Designing a minibinder against a Eubacteriales domain of unknown function

The surface this minibinder covered ran across helices, strands and loops, mixing aromatic and aliphatic side chains with charged ones. It belonged to a domain of unknown function from Eubacteriales, annotated from an E. rectale gene description.

Target sequence: MVSEKLEKHICDTIKEWQMKIGYQEEPMKLYYPEESLRGLLDIPEDTDLYEALAWFINEVQARLGVIKCSNNGDRYCLEIPPVGCKYIAEEIKDSAFLKDFLEIITSKKGSLEQIADCFRKYDENFVLEDRTADGLGHVYYFTNTDIDDYMYCVESDDFGITYHRFVREDYEKLLNEGGHHHHE

Starting binder, 94 residues: MKKLDYTKMEAVDWEVSEDGSLATLDMEVEGDILEFPVKIDGDRLIVILQELPKFSKSELRAIRDEVLEFLENDAGIDVDDYQIFFGPSKLKKE

All structures and binding outcomes here were computed, and none was tested experimentally. Each variant was built on the best design so far, the current lead, and compared with it.

We began with P37Y, in the binder's third strand, where proline rested against target W17. Our model suggested that the substitution enhanced recognition of the target, and it was carried forward. Tyrosine kept the W17 contact, reached target M28 and hydrogen-bonded to the backbone of target K29. It probably helped by covering more nonpolar surface while anchoring its hydroxyl.

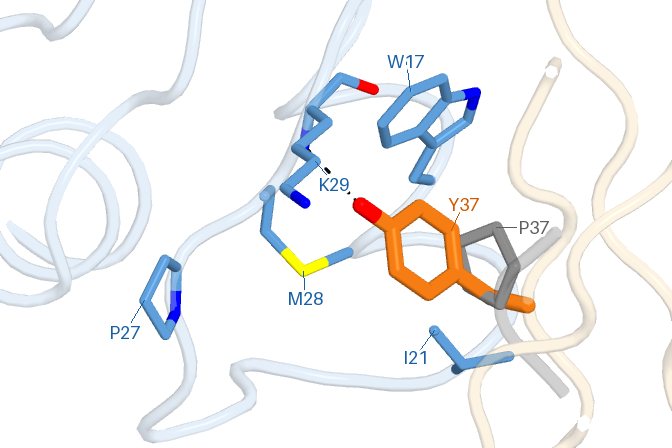
P37Y near target W17, M28 and K29, with the old side chain gray, the new one orange and target residues blue. Here and below, any dashes link polar atoms that lie close in one sampled model; the text counts only contacts that most of the models share.

Q83N shortened a glutamine in the binder's fifth strand that only grazed target K108. The predicted binding outlook was strongly negative. Asparagine lay against target S107 and K108, but the binder shifted, and its Y6 and I33 lost hydrogen bonds to the target. Those distant losses may have outweighed the local gain.

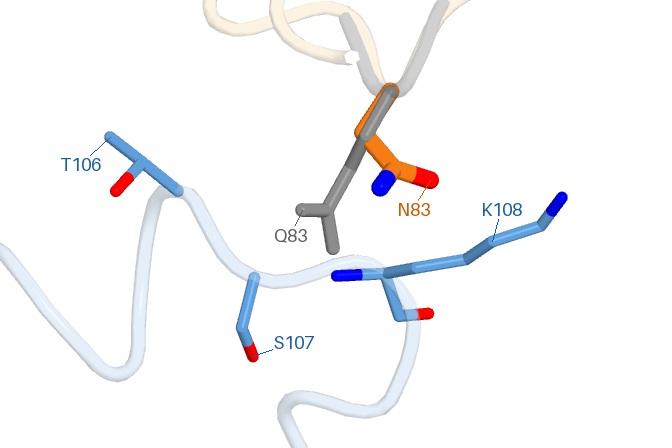
Q83N near target T106, S107 and K108, with the old binder laid onto the new pose.

L52D/S89L changed two binder loops, where leucine touched target P33 and F166 and serine touched target T162. With both engineered in, the target was predicted to find a much looser partner. The binder moved, aspartate scarcely reached target Y31, and the new leucine found no stable contact. A charge may have suited the nonpolar site poorly, but neither substitution was tested alone.

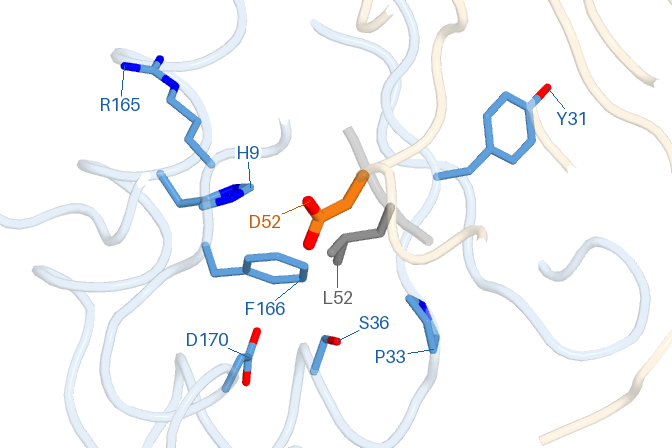
L52D near target Y31, P33 and F166.

Y37F removed the hydroxyl from the binder tyrosine that met target W17, M28 and the K29 backbone. Versus the current lead, this variant was predicted to be much the weaker binder. It could not be placed reliably on the target. Since the ring remained, the hydroxyl's hydrogen bond was probably central to tyrosine's advantage.

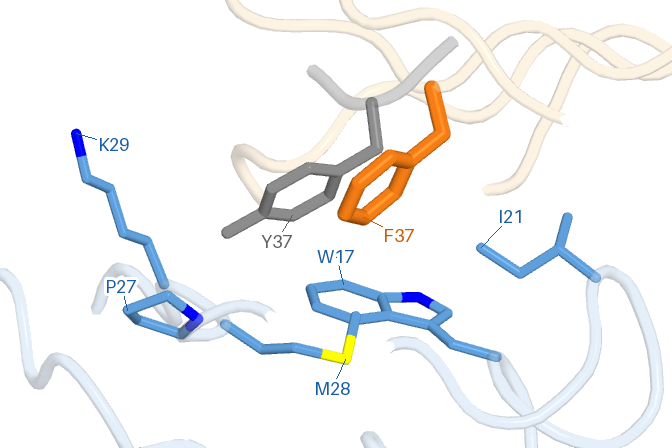
Y37F near target W17, M28 and K29.

Next came I48V/Q50L. Isoleucine, in the binder's fourth strand, nestled against target W17, K20 and I21, while the loop glutamine touched target W17 and Y31 and hydrogen-bonded to the K29 and Y31 backbone. Our model suggested that the pair severely hindered recognition, and it gave no dependable complex. Valine offers less bulk and leucine has no polar tip, so either could have been responsible.

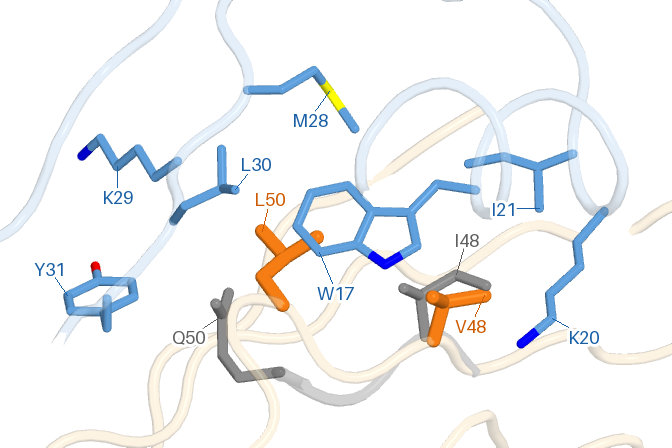
I48V/Q50L near target W17, K20, I21, K29 and Y31, with the variant laid onto the earlier design's pose.

F55E put an acid at a binder loop position whose backbone hydrogen-bonded to target H164. The computed outlook was sharply negative, with no convincing placement. Glutamate has the same backbone, so that contact did not explain the result. The ring may have supported the binder's own structure.

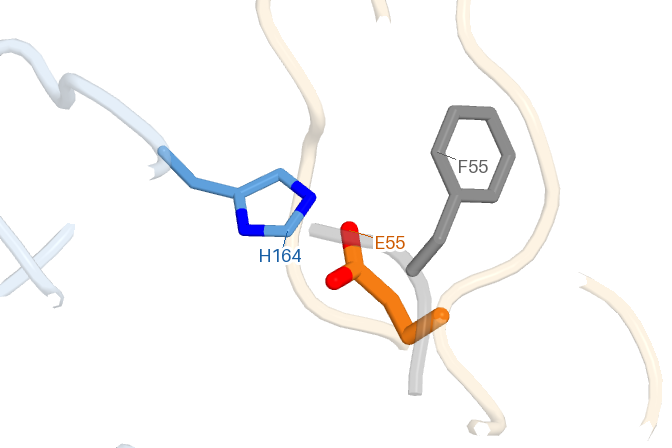
F55E near target H164.

I33T/L52M altered a binder strand residue whose backbone bonded to target N72, along with the leucine against target P33 and F166. The prediction was for a far looser partner. No trustworthy arrangement emerged, and the two effects could not be separated.

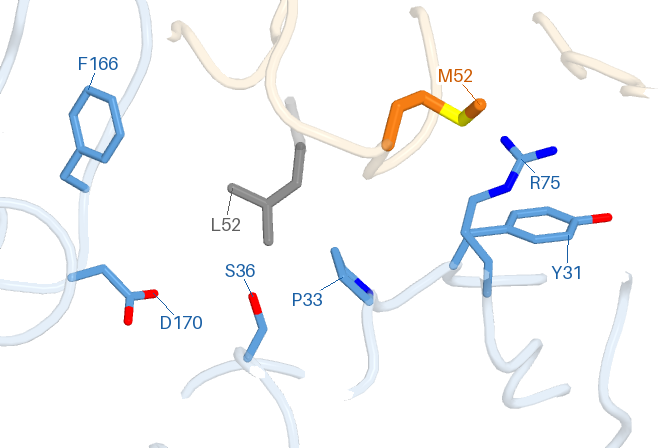
L52M near target Y31, P33 and F166.

E51D shortened a binder loop glutamate lying near the like charge of target E16. Versus the current lead, this variant was predicted to be the stronger binder, and it took over. Aspartate was still near E16, so relief of repulsion was no clear explanation. The loop may have settled differently, since binder L52 exchanged target F166 for Y32 and binder K57 gained a salt bridge to target D157.

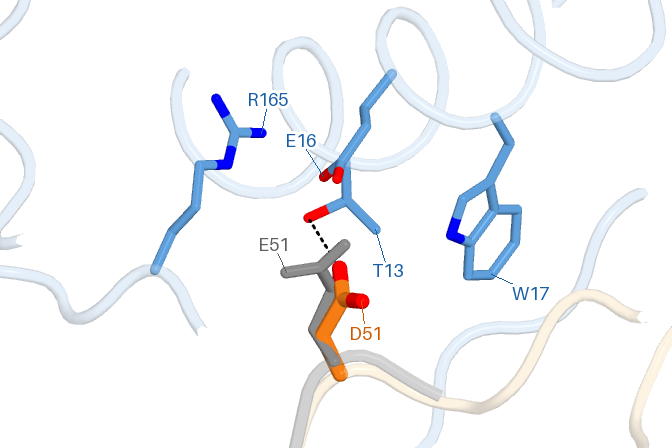
E51D near target T13, E16 and W17.

L52H/S89A replaced the binder leucine, now against target Y32 and P33, and the serine against target F159 and T162. Our model suggested that this greatly hindered recognition. The binder shifted and neither new residue held a lasting contact, so losses at either site could have mattered.

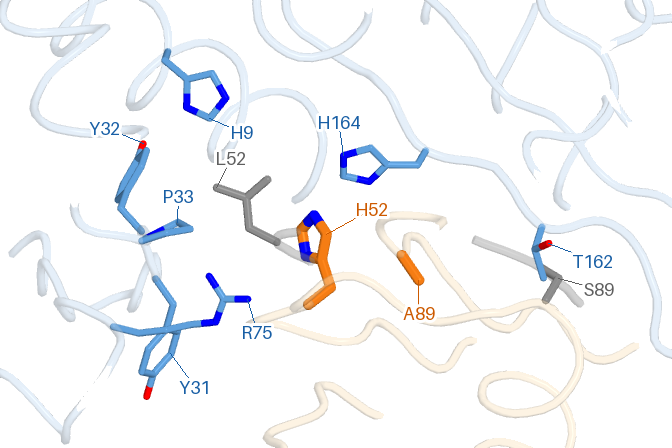
L52H/S89A near target Y32, P33 and T162.

R44K/P53S changed an arginine in the binder's fourth strand, which had no stable target contact, and a loop proline that brushed target R75. The predicted outlook was strongly negative. Lysine stayed unengaged, while serine touched target P33 and hydrogen-bonded to R75. Contacts elsewhere were reshuffled, but none of this clearly explained the decline.

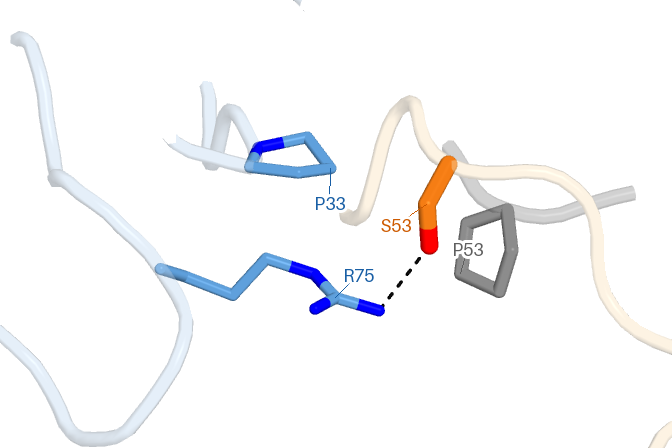
P53S near target P33 and R75.

L52H was then tried alone, again replacing the binder leucine against target Y32 and P33. The target was predicted to find this a much looser partner. With no reliable complex to inspect, we could only infer that histidine was a poor replacement in the loop as it stood.

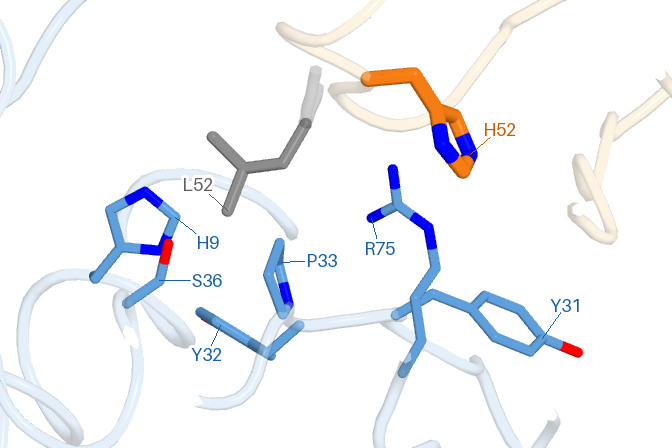
L52H near target Y31, Y32 and P33, with the variant laid onto the earlier design's pose.

L52H/P53S changed that same leucine together with the neighboring proline that skimmed target R75. Versus the current lead, the variant was predicted to bind more strongly, and both substitutions were kept. The binder shifted, with histidine settling against target H9 and Y32 and forming a backbone-to-backbone hydrogen bond with target Y31. Serine made only glancing contact with target P33 and R75, while binder D32 gained a salt bridge to R75.

Histidine alone had fared badly, as had serine alongside R44K. Removing proline's constraint plausibly let the loop adopt a shape that histidine could use.

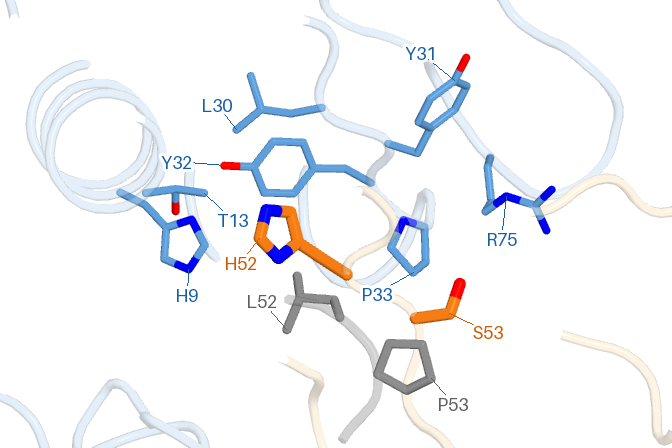
L52H/P53S near target H9, Y31, Y32, P33 and R75.

R61Y replaced an arginine in the binder's helix that formed a salt bridge with target D158. Our model suggested that recognition was essentially unaffected, and the current lead stayed. Tyrosine only brushed target D157, while binder H52 gained contact with target Y31. The salt bridge apparently contributed little, or its loss was offset.

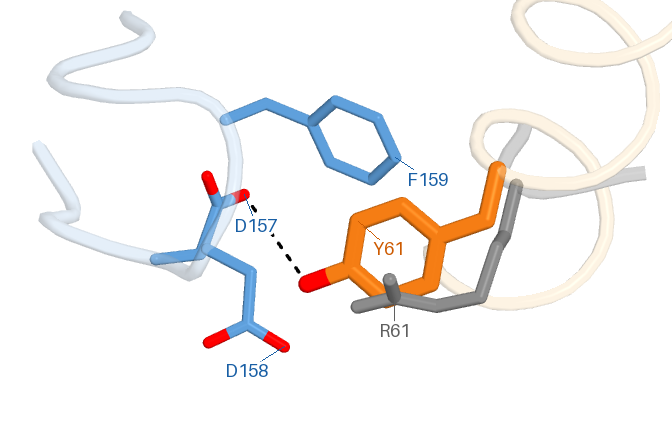
R61Y near target D157, D158 and F159.

Y37L/I48W changed the binder tyrosine touching target W17, I21, M28 and the K29 backbone, and the isoleucine against target W17, K20 and I21. The computed outlook was very poor, and no credible complex formed. Leucine could not supply tyrosine's hydrogen bond, and tryptophan may have crowded the target helix, though their shares were unknown.

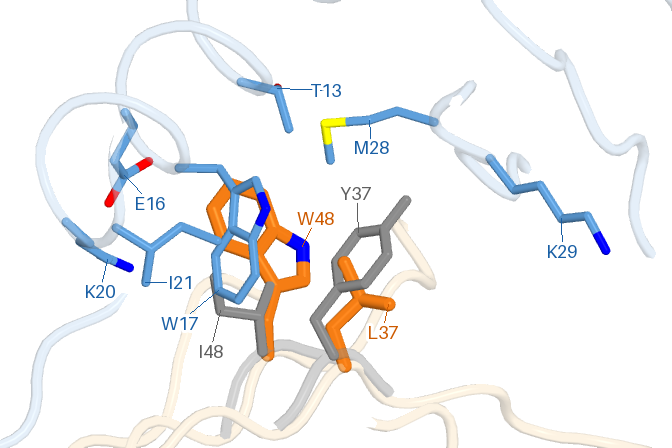
Y37L/I48W near target W17, K20, I21, M28 and K29.

H52K exchanged the binder histidine that lay against target H9 and Y32 and paired with the Y31 backbone. The modelled result was a far looser partner. Lysine touched only Y31, and binder I33 lost its backbone bond to target R75. A flexible, charged chain probably could not seat the loop as the ring had.

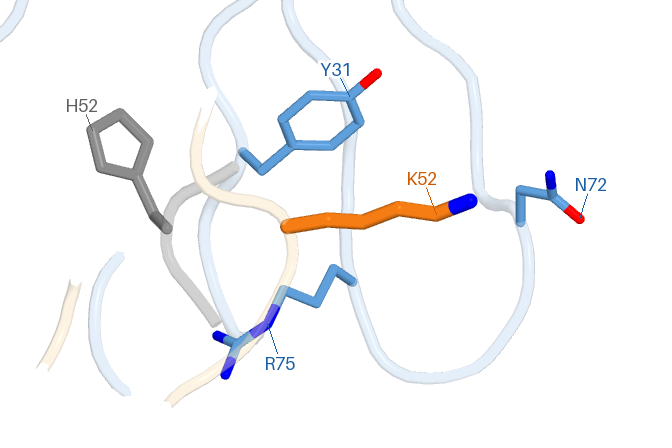
H52K near target Y31, N72 and R75, with the old binder laid onto the new pose.

D51E lengthened the binder aspartate, which by now touched target Y31 and formed a salt bridge with target R75. Versus the current lead, this variant was predicted to bind much more weakly. Glutamate lost the bridge and hardly met Y31, and binder Q50 lost its bond to the target K29 backbone. The extra methylene probably disturbed a closely fitted loop.

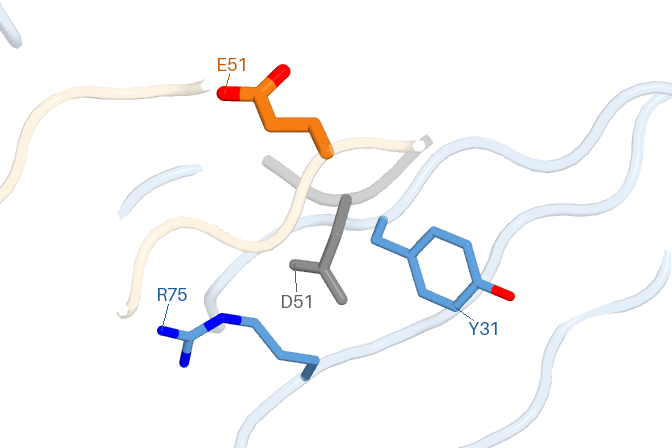
D51E near target Y31 and R75.

The best design overall was therefore P37Y/E51D/L52H/P53S, with a confidently modelled interface and predicted binding far better than at the start.

Final sequence: MKKLDYTKMEAVDWEVSEDGSLATLDMEVEGDILEFYVKIDGDRLIVILQDHSKFSKSELRAIRDEVLEFLENDAGIDVDDYQIFFGPSKLKKE

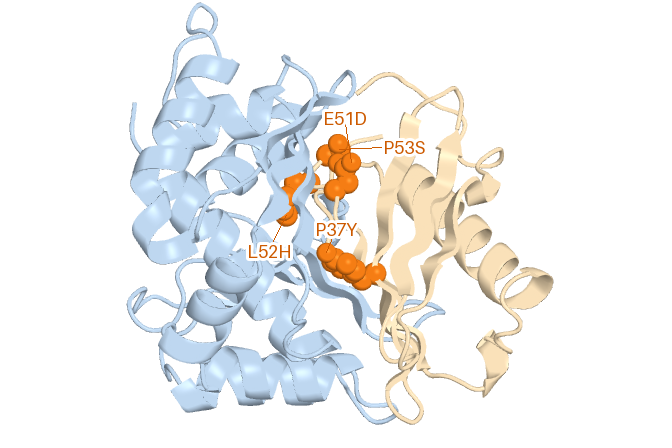
The whole final complex, with the target pale blue, the binder pale orange and side chains that differ from the start as orange spheres.

So what did this target want? The predictions favored covering its W17, K20, I21 and M28 while hydrogen-bonding to its backbone at K29 and Y31. That meant tyrosine, hydroxyl included, at binder position 37. It also meant retaining binder I48 and Q50, although those were changed only in pairs. In the binder's loop, the predictions favored a short acid at 51, facing target R75, and histidine at 52 against target H9 and Y32, with serine accompanying it at 53.

The salt bridge from binder R61 appeared dispensable. The predictions argued against removing the hydroxyl at binder position 37, lengthening the acid at 51, placing lysine at 52, introducing histidine there while proline remained at 53, putting glutamate at 55, or shortening Q83 to asparagine.